Substitutions in a nanobody directed at epoxyqueuosine reductase QueH

Target, QueH: MEARDILVHACCGPCSTASIERLLEDGWNPVLYFSNSNIFPQEEAERRYEALLQVAHSYQLQVIHERYDHESWLQSIQGHEMEKEGGLRCEKCFAYNLSQAAAKAQALGFSHFTTTLTVSRFKNSKLIFAVGQQLEGFECIDFKKKGGFEKSVQLSKELGIYRQQYCGCEFSMH

Starting nanobody (VHH): DVQLQESGGGLVQAGGSLRLSCAASGSTIYDSFVGWWRQAPGKEREFVARIKVPHNTKLADSVKGRFTISIDSAENTLALQMNRLKPEDTAVYYCFANDGGTYWGQGTQVTVSS

Here is the predicted structure of the unmutated complex.
């Protein structure tokens, strides 16, 4: 039986583990998409990408790597650099990253896409859904549900996955 | 740096066949998600087919059973075999390749006469 293919915006290795298992259980055939130009410096983006490759290898999944373009992301959040975490800068960051995923899904012929951002206890799934619902093909899946965050921590330890220590951008470093 | 060139388009009678080819430079087609879109005059672009070897192949419902997508890794080319062509298949066909970003060819015209 052919599983439904879905493009999955993946923010990091750990957040992808439980999300992948949930998607496989629900009958999806995921292709992972790493597009996180918000991450600074580029070396950290590369570390997170390598962690995602390790996860993808464990599940025998393909990864699409978007060209890193931090300058484009900086323009998208211009004027909001000094706002608090979880404020309008983070909302614009979600919009930038999800718009990249939607555009990629459309270009490659994926009728469905989603994001692993919802696995985090520190990110507002309602806000992520509000942003994603404006984009063609977005699947509203809250990956923190059904013990998803706790499972992601356990799976990451079992796989020895690099765990990031900050949200991603230079403005999140305090 | 990635360049794609389509060939093999032309005029064909309904029920006939054509084979489109897409040659790539600056990217290895075998390692990429690659495929075809088409656009008929006055219409929106339409997804036709995608492949990522060895097993990620998708065809639009409108062409399933008639079109086949394949890769020749030795020549670094993507092919679209189009059989049982219909007038509604008339369009400019564009190949694409994804290598960090999505790259497109300039298109090749396919015209199917009734």
């Amino acid at each position: 039986m052919e599983a439904r293919d879905i493009l999955v915006h993946a923010c990091c290795g750990p957040c992808s583990t439980a999300s992948i298992e949930r998607l496989l259980e629900d009958g999806w055939n995921p292709v992972l998409y790493f597009s996180n130009s918000n991450i600074f410096p580029q070396e950290e983006a590369e570390r997170r990408y390598e962690a995602l490759l390790q996860v993808a290898h464990s599940y025998q999944l393909q990864v699409i790597h978007e060209r890193y373009d931090h300058e484009s992301w900086l323009q998208s959040i211009q004027g909001h650099e000094m706002e608090k975490e979880g404020g309008l800068r983070c909302e614009k960051c979600f919009a930038y990253n999800l718009s990249q995923a939607a555009a990629k899904a459309q270009a490659l012929g994926f009728s469905h896409f989603t994001t692993t951002l919802t696995v985090s206890r520190f990110k507002n799934s309602k806000l992520i859904f509000a942003v994603g619902q404006q984009l063609e093909g977005f699947e509203c899946i809250d990956f923190k549900k059904k013990g998803g965050f706790e499972k992601s921590v356990q799976l990451s330890k079992e796989l020895g996955i690099y765990r990031q220590q900050y949200c991603g951008c230079e403005f999140s470093m305090h | 740096d990635v360049q794609l060139q389509e060939s093999g388009g032309g005029l064909v009678q309904a029920g006939g066949s054509l084979r489109l080819s897409c040659a790539a430079s600056g990217s290895t087609i075998y390692d990429s998600f690659v495929g075809w879109w088409r656009q008929a005059p006055g219409k929106e672009r339409e997804f036709v087919a995608r492949i990522k070897v060895p097993h990620n192949t998708k065809l639009a419902d409108s062409v399933k059973g008639r079109f086949t997508i394949s890769i020749d890794s030795a020549e670094n080319t993507l092919a679209l075999q189009m059989n049982r062509l219909k007038p509604e298949d008339t369009a400019v066909y564009y190949c694409f390749a994804n290598d960090g970003g999505t790259y497109w060819g300039q298109g090749t015209q396919v015209t199917v006469s009734s």

The site on QueH combined a helix end (Lys104 to Leu108) and the following loop with nearby strand residues and a loop carrying Arg67. Numbering is sequential along each chain rather than by an antibody scheme. All structures and binding effects described here were computed, and none was measured.

Initially, the nanobody's Trp37, Phe47 and Phe96 covered the helix end, Phe33 lay against target Val31, Gln62 and Ile64, and Arg50 paired with target Asp5. CDR3 hydrogen-bonded to target Lys104 and Arg67. Each round altered the current lead, meaning the best nanobody so far.

1. Owing to p.Tyr103Arg, the modelled complex weakened greatly. Tyr103 in CDR3 had hydrogen-bonded to target Arg67, whereas arginine found no lasting partner, plausibly because the positive charges repelled. Elsewhere, binder Phe33 gained contact with target Leu108, and binder Lys52 lost its hydrogen bond to target Gln62.

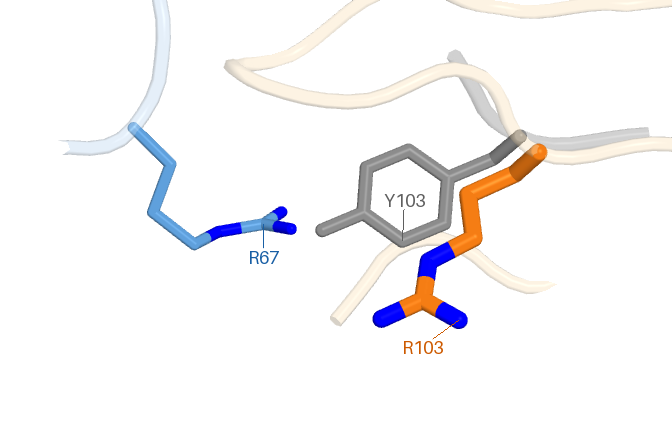
The p.Tyr103Arg substitution, with the old side chain in gray, the new one in orange and target Arg67 in blue. Dashes in these pictures mark polar contacts in a single prediction; the text counts only contacts that most of the models share.

2. The p.Gly100Trp substitution weakened predicted binding. Gly100 in CDR3 had made a backbone-to-backbone hydrogen bond with target Arg67, and tryptophan exchanged it for packing along His65, Glu66 and Arg67. Binder Trp37 also lost its packing against target Ala107, and binder Lys52 its bond to Gln62. The added surface apparently could not repay these losses.

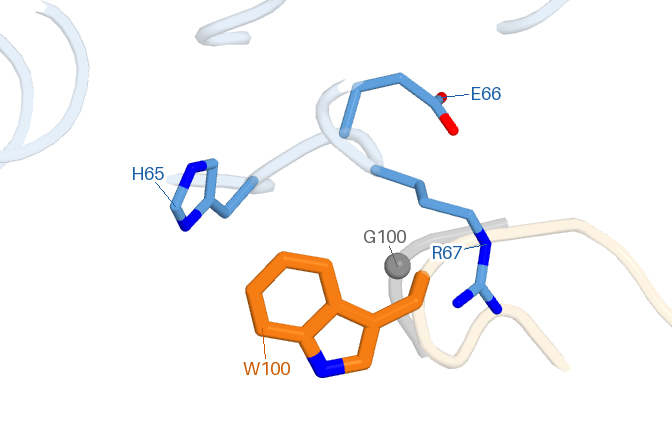
The p.Gly100Trp substitution beside target His65, Glu66 and Arg67.

3. Given p.Thr102Ser, the variant was expected to fall far short of the current lead in binding QueH. Thr102 in CDR3 had hydrogen-bonded to target Lys104. Serine retained a hydroxyl, yet the nanobody could no longer be placed reliably. The missing methyl group may have mattered, but there were no dependable contacts to confirm it.

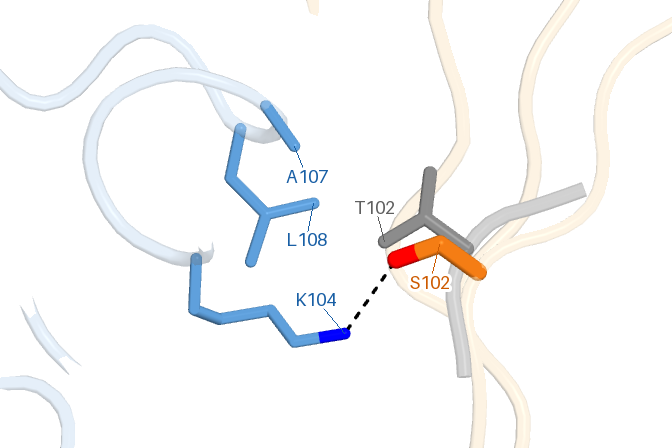
The p.Thr102Ser substitution with target Lys104, Ala107 and Leu108.

4. The predicted change in binding for p.Arg50Asn was a large decrease. Arg50 in CDR2 had formed a salt bridge with target Asp5, hydrogen-bonded to the backbone of Leu108 and Gly109, and rested against Leu108 and Phe110. The variant had no convincing binding mode, probably because short, neutral asparagine could not span these partners.

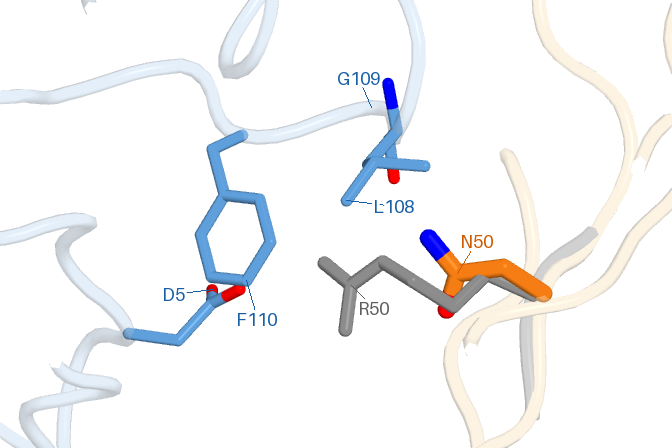
The p.Arg50Asn variant laid onto the earlier design's pose, with target Asp5, Leu108, Gly109 and Phe110.

5. With p.Gly100Phe + p.Thr102Asp, the computed complex became much weaker. Phe100 lay against target Tyr49 and His65 but gave up the backbone bond to Arg67. Asp102 formed a salt bridge with target Lys104, though close to the like charge of Glu66. Binder Asn98 lost its bond to Lys104 and its packing against Leu108, and binder Lys52 its bond to Gln62. Either substitution could have been responsible.

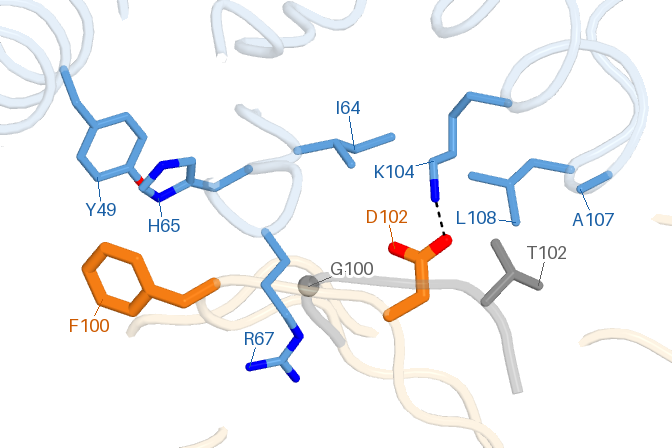
The p.Gly100Phe + p.Thr102Asp pair among target residues including Tyr49, His65, Arg67 and Lys104.

6. The combination p.Phe33Tyr + p.Tyr103His sharply weakened predicted binding. It added a hydroxyl to the CDR1 ring facing target Val31, Gln62 and Ile64, and shortened the side chain that had reached target Arg67. No trustworthy arrangement of the complex emerged, and the effects could not be separated. The starting nanobody remained the current lead.

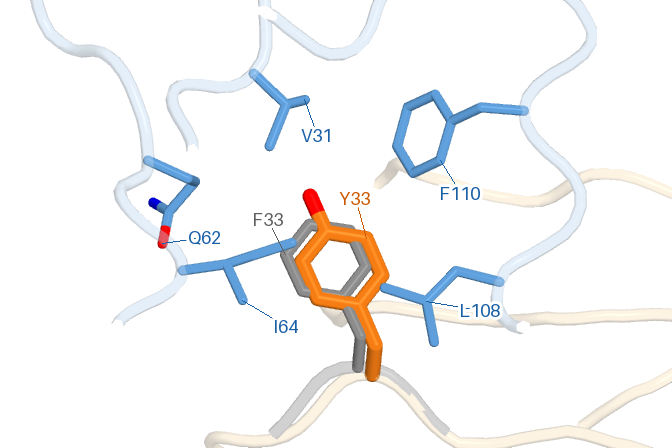
The p.Phe33Tyr substitution with target Val31, Gln62, Ile64, Leu108 and Phe110.

7. Given p.Ser32Asn, the variant was expected to surpass the current lead in binding. Neither serine nor asparagine at this CDR1 position touched QueH consistently, so the contacts did not explain the gain. An influence on the loop that presents binder Phe33 was conceivable. Asn32 was carried forward.

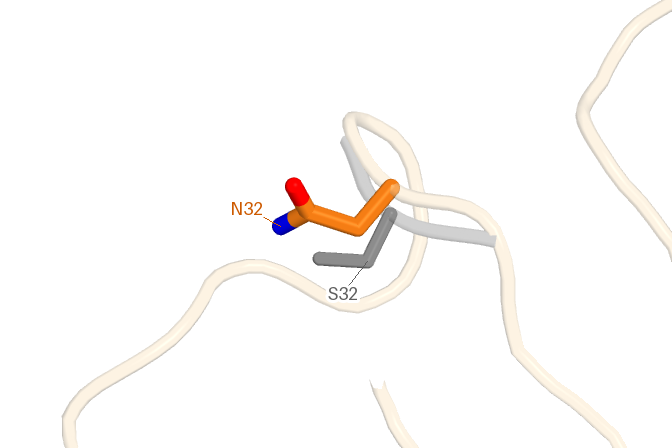
The p.Ser32Asn substitution, with no target residue near enough to be drawn.

8. For p.Asn98Asp, the computed change in binding was an increase. Asn98 in CDR3 had hydrogen-bonded to target Lys104 while lying against it and Leu108. Aspartate, nearly identical in shape, preserved that packing and made a salt bridge with the lysine. Charge pairing presumably outweighed the loss of binder Lys58's hydrogen bond to the target Gly109 backbone. Asp98 joined Asn32 in the current lead.

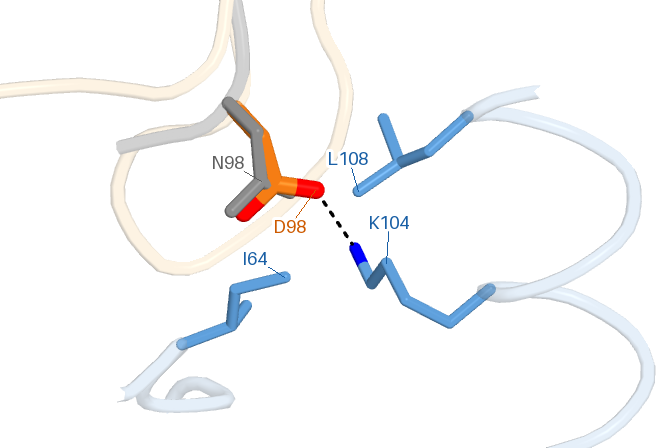
The p.Asn98Asp substitution beside target Ile64, Lys104 and Leu108.

9. Owing to p.Asp98Tyr, the predicted complex weakened severely. The substitution removed the carboxylate paired with target Lys104 and put a bulky, neutral ring where a compact side chain had fitted against Leu108. Both charge and size may have contributed, although the variant's position on QueH was too uncertain to tell.

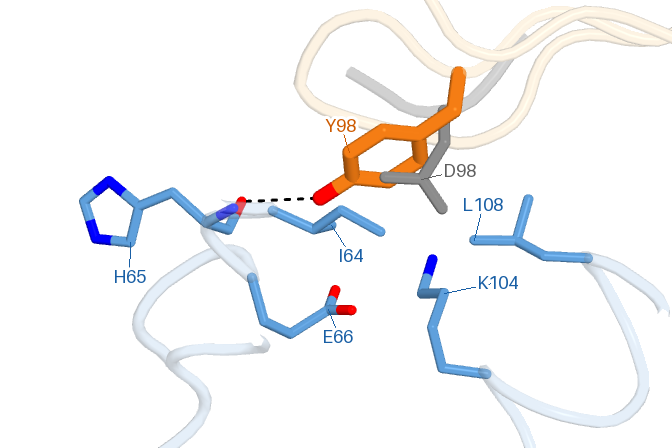
The p.Asp98Tyr substitution with target Ile64, His65, Glu66, Lys104 and Leu108.

10. The p.Arg50Tyr substitution greatly reduced modelled binding, and no well-defined complex was obtained. Tyrosine offered more bulk than asparagine had, but it likewise lacked a positive charge for target Asp5. Its hydroxyl also seemed a poor replacement for a guanidinium group bonded to the target backbone at Leu108 and Gly109.

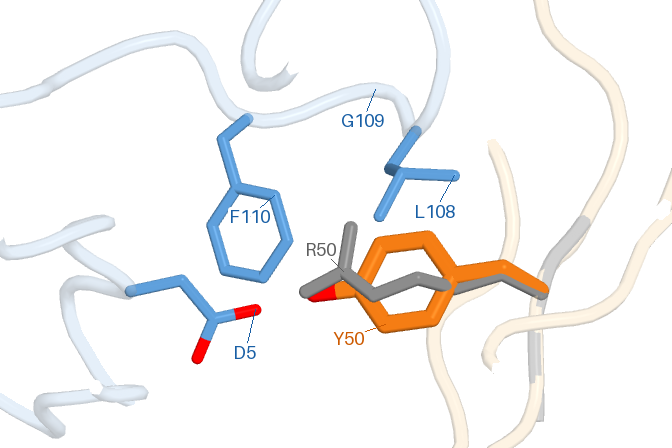
The p.Arg50Tyr variant superposed on the earlier design's pose, with target Asp5, Leu108, Gly109 and Phe110.

11. Given p.Arg50Lys + p.Gly101Pro, binding was expected to fall well below that of the current lead. Lysine kept the charge that suited target Asp5 but lacked arginine's flat array of hydrogen-bond donors. Gly101 had only grazed target Glu66 and Lys104, yet proline could have distorted the CDR3 backbone. The variant could not be positioned with confidence, and neither explanation was isolated.

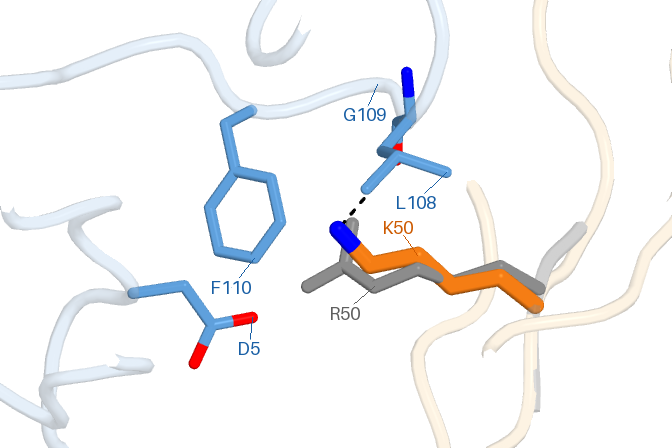
The p.Arg50Lys substitution with target Asp5, Leu108, Gly109 and Phe110.

12. The predicted effect of p.Asp98Thr + p.Tyr103Arg was a large drop in binding. Thr98 still touched target Leu108 but no longer engaged Lys104, and Arg103 again lost the hydrogen bond to target Arg67. Although binder Arg50 gained packing against Leu108, a more positive CDR3 was probably a poor match for these basic target residues.

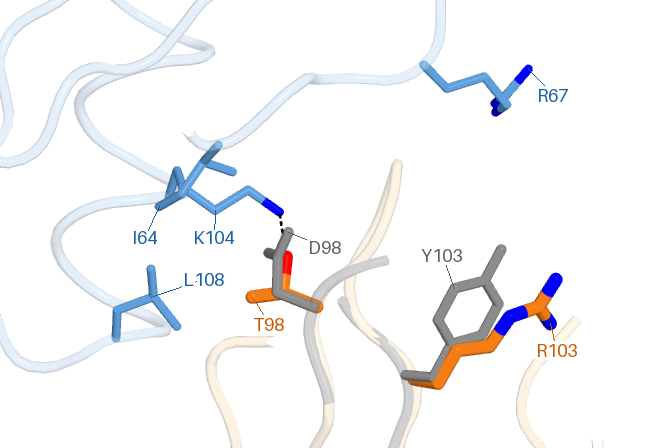
The p.Asp98Thr + p.Tyr103Arg pair with target Ile64, Arg67, Lys104 and Leu108.

13. As a result of p.Lys52Met, the modelled complex weakened. Lys52 in CDR2 had both leaned on target Gln62 and hydrogen-bonded to it. Methionine, similar in length but without the amine, kept only the packing, which suggested that the polar tip was useful.

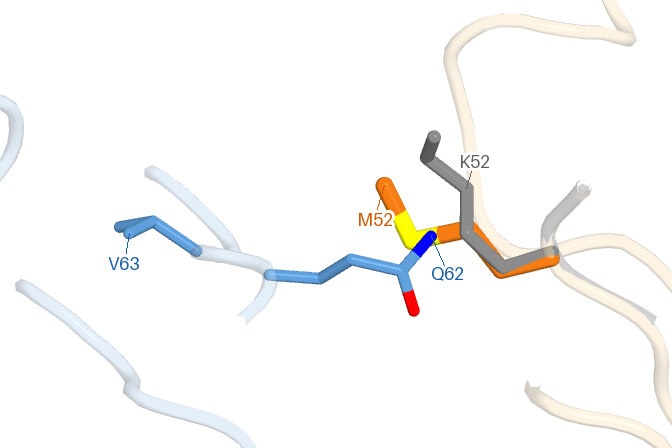
The p.Lys52Met substitution beside target Gln62 and Val63.

14. Together, p.Lys52Arg + p.Asp98Asn lowered predicted binding. Arg52 stayed against target Gln62 without hydrogen-bonding to it, and Asn98 turned the salt bridge with target Lys104 back into an ordinary hydrogen bond. Reversing round 8 likely cost something, while the share due to Arg52 remained unknown.

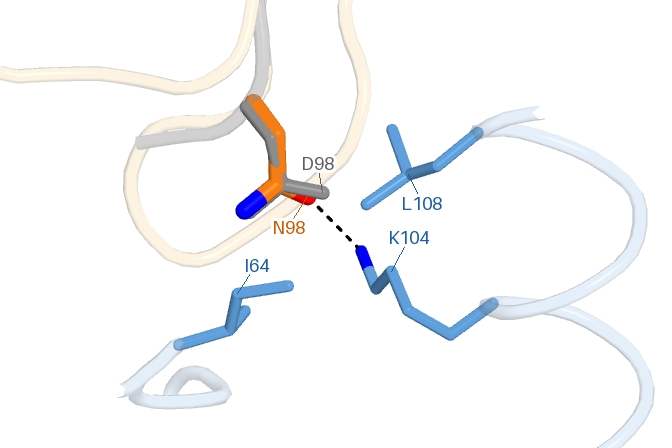
The p.Asp98Asn substitution with target Ile64, Lys104 and Leu108.

15. Given p.Gly100Arg + p.Thr102Leu, the variant was expected to bind better than the current lead. Unlike the aromatic residues tried there, Arg100 preserved the backbone-to-backbone bond with target Arg67. It added further bonding from its backbone to Arg67, lay along target His65 and hydrogen-bonded to the backbone of His65 and Glu66. Leu102 traded the hydrogen bond with target Lys104 for nonpolar contact with Ala107. Elsewhere, binder Lys58 packed against target Gly109 and recovered its bond there, while target Leu108 gained contact with binder Arg50 and lost it with Asp98. Neither substitution could be credited alone, and both were kept.

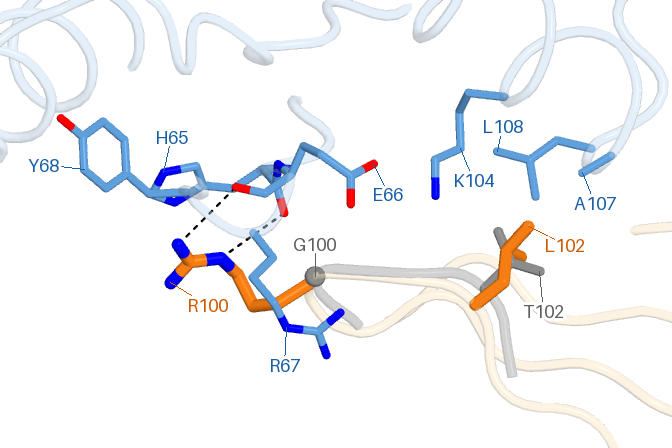
The p.Gly100Arg + p.Thr102Leu pair among target residues including His65, Glu66, Arg67, Lys104 and Ala107.

16. For p.Asp98Tyr in this new background, the computed change in binding was a large decrease. Tyrosine rested against target Ile64 and Lys104 and hydrogen-bonded to Glu66, but the salt bridge was gone. Binder Val53 gained a backbone bond to target Gln62, whereas binder Phe33 and Arg50 lost packing against Leu108, and Lys58 against Gly109. The ring seemed to have been accommodated at the expense of the fit around the helix end, and it was not retained.

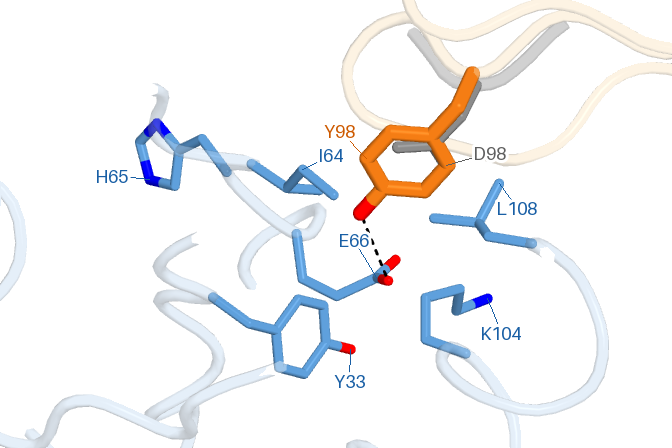
The p.Asp98Tyr substitution among target residues including Ile64, Glu66, Lys104 and Leu108.

The best design came from round 15 and carried p.Ser32Asn + p.Asn98Asp + p.Gly100Arg + p.Thr102Leu. Its interface was modelled with confidence, and it was predicted to bind far better than the starting nanobody.

Final nanobody: DVQLQESGGGLVQAGGSLRLSCAASGSTIYDNFVGWWRQAPGKEREFVARIKVPHNTKLADSVKGRFTISIDSAENTLALQMNRLKPEDTAVYYCFADDRGLYWGQGTQVTVSS

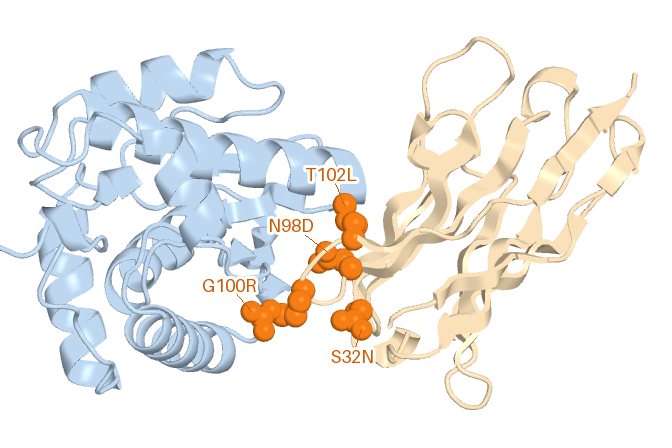
The whole final complex, with QueH in pale blue, the nanobody in pale orange and the side chains that differ from the start as orange spheres.

For this face of QueH, the predictions favored a binder with arginine at 50, linking target Asp5 to the backbone at the helix end, and a compact acid at 98, opposite target Lys104. They preferred Lys52 and Tyr103 as hydrogen-bond partners for target Gln62 and Arg67, respectively. Binder Arg100 and Leu102 were favored as a pair, offering hydrogen bonds to the target's backbone and a nonpolar surface to Ala107, while Asn32 helped for no evident reason. The binder's aromatic Phe33, Trp37, Phe47 and Phe96 supplied much of the packing, though none was varied alone.

The predictions argued against replacing Arg50, removing the charge at 98, or placing arginine at 103 opposite target Arg67. They also disfavored serine at 102 and variants in which an aromatic ring at 100 came at the cost of the backbone bond to that same target arginine.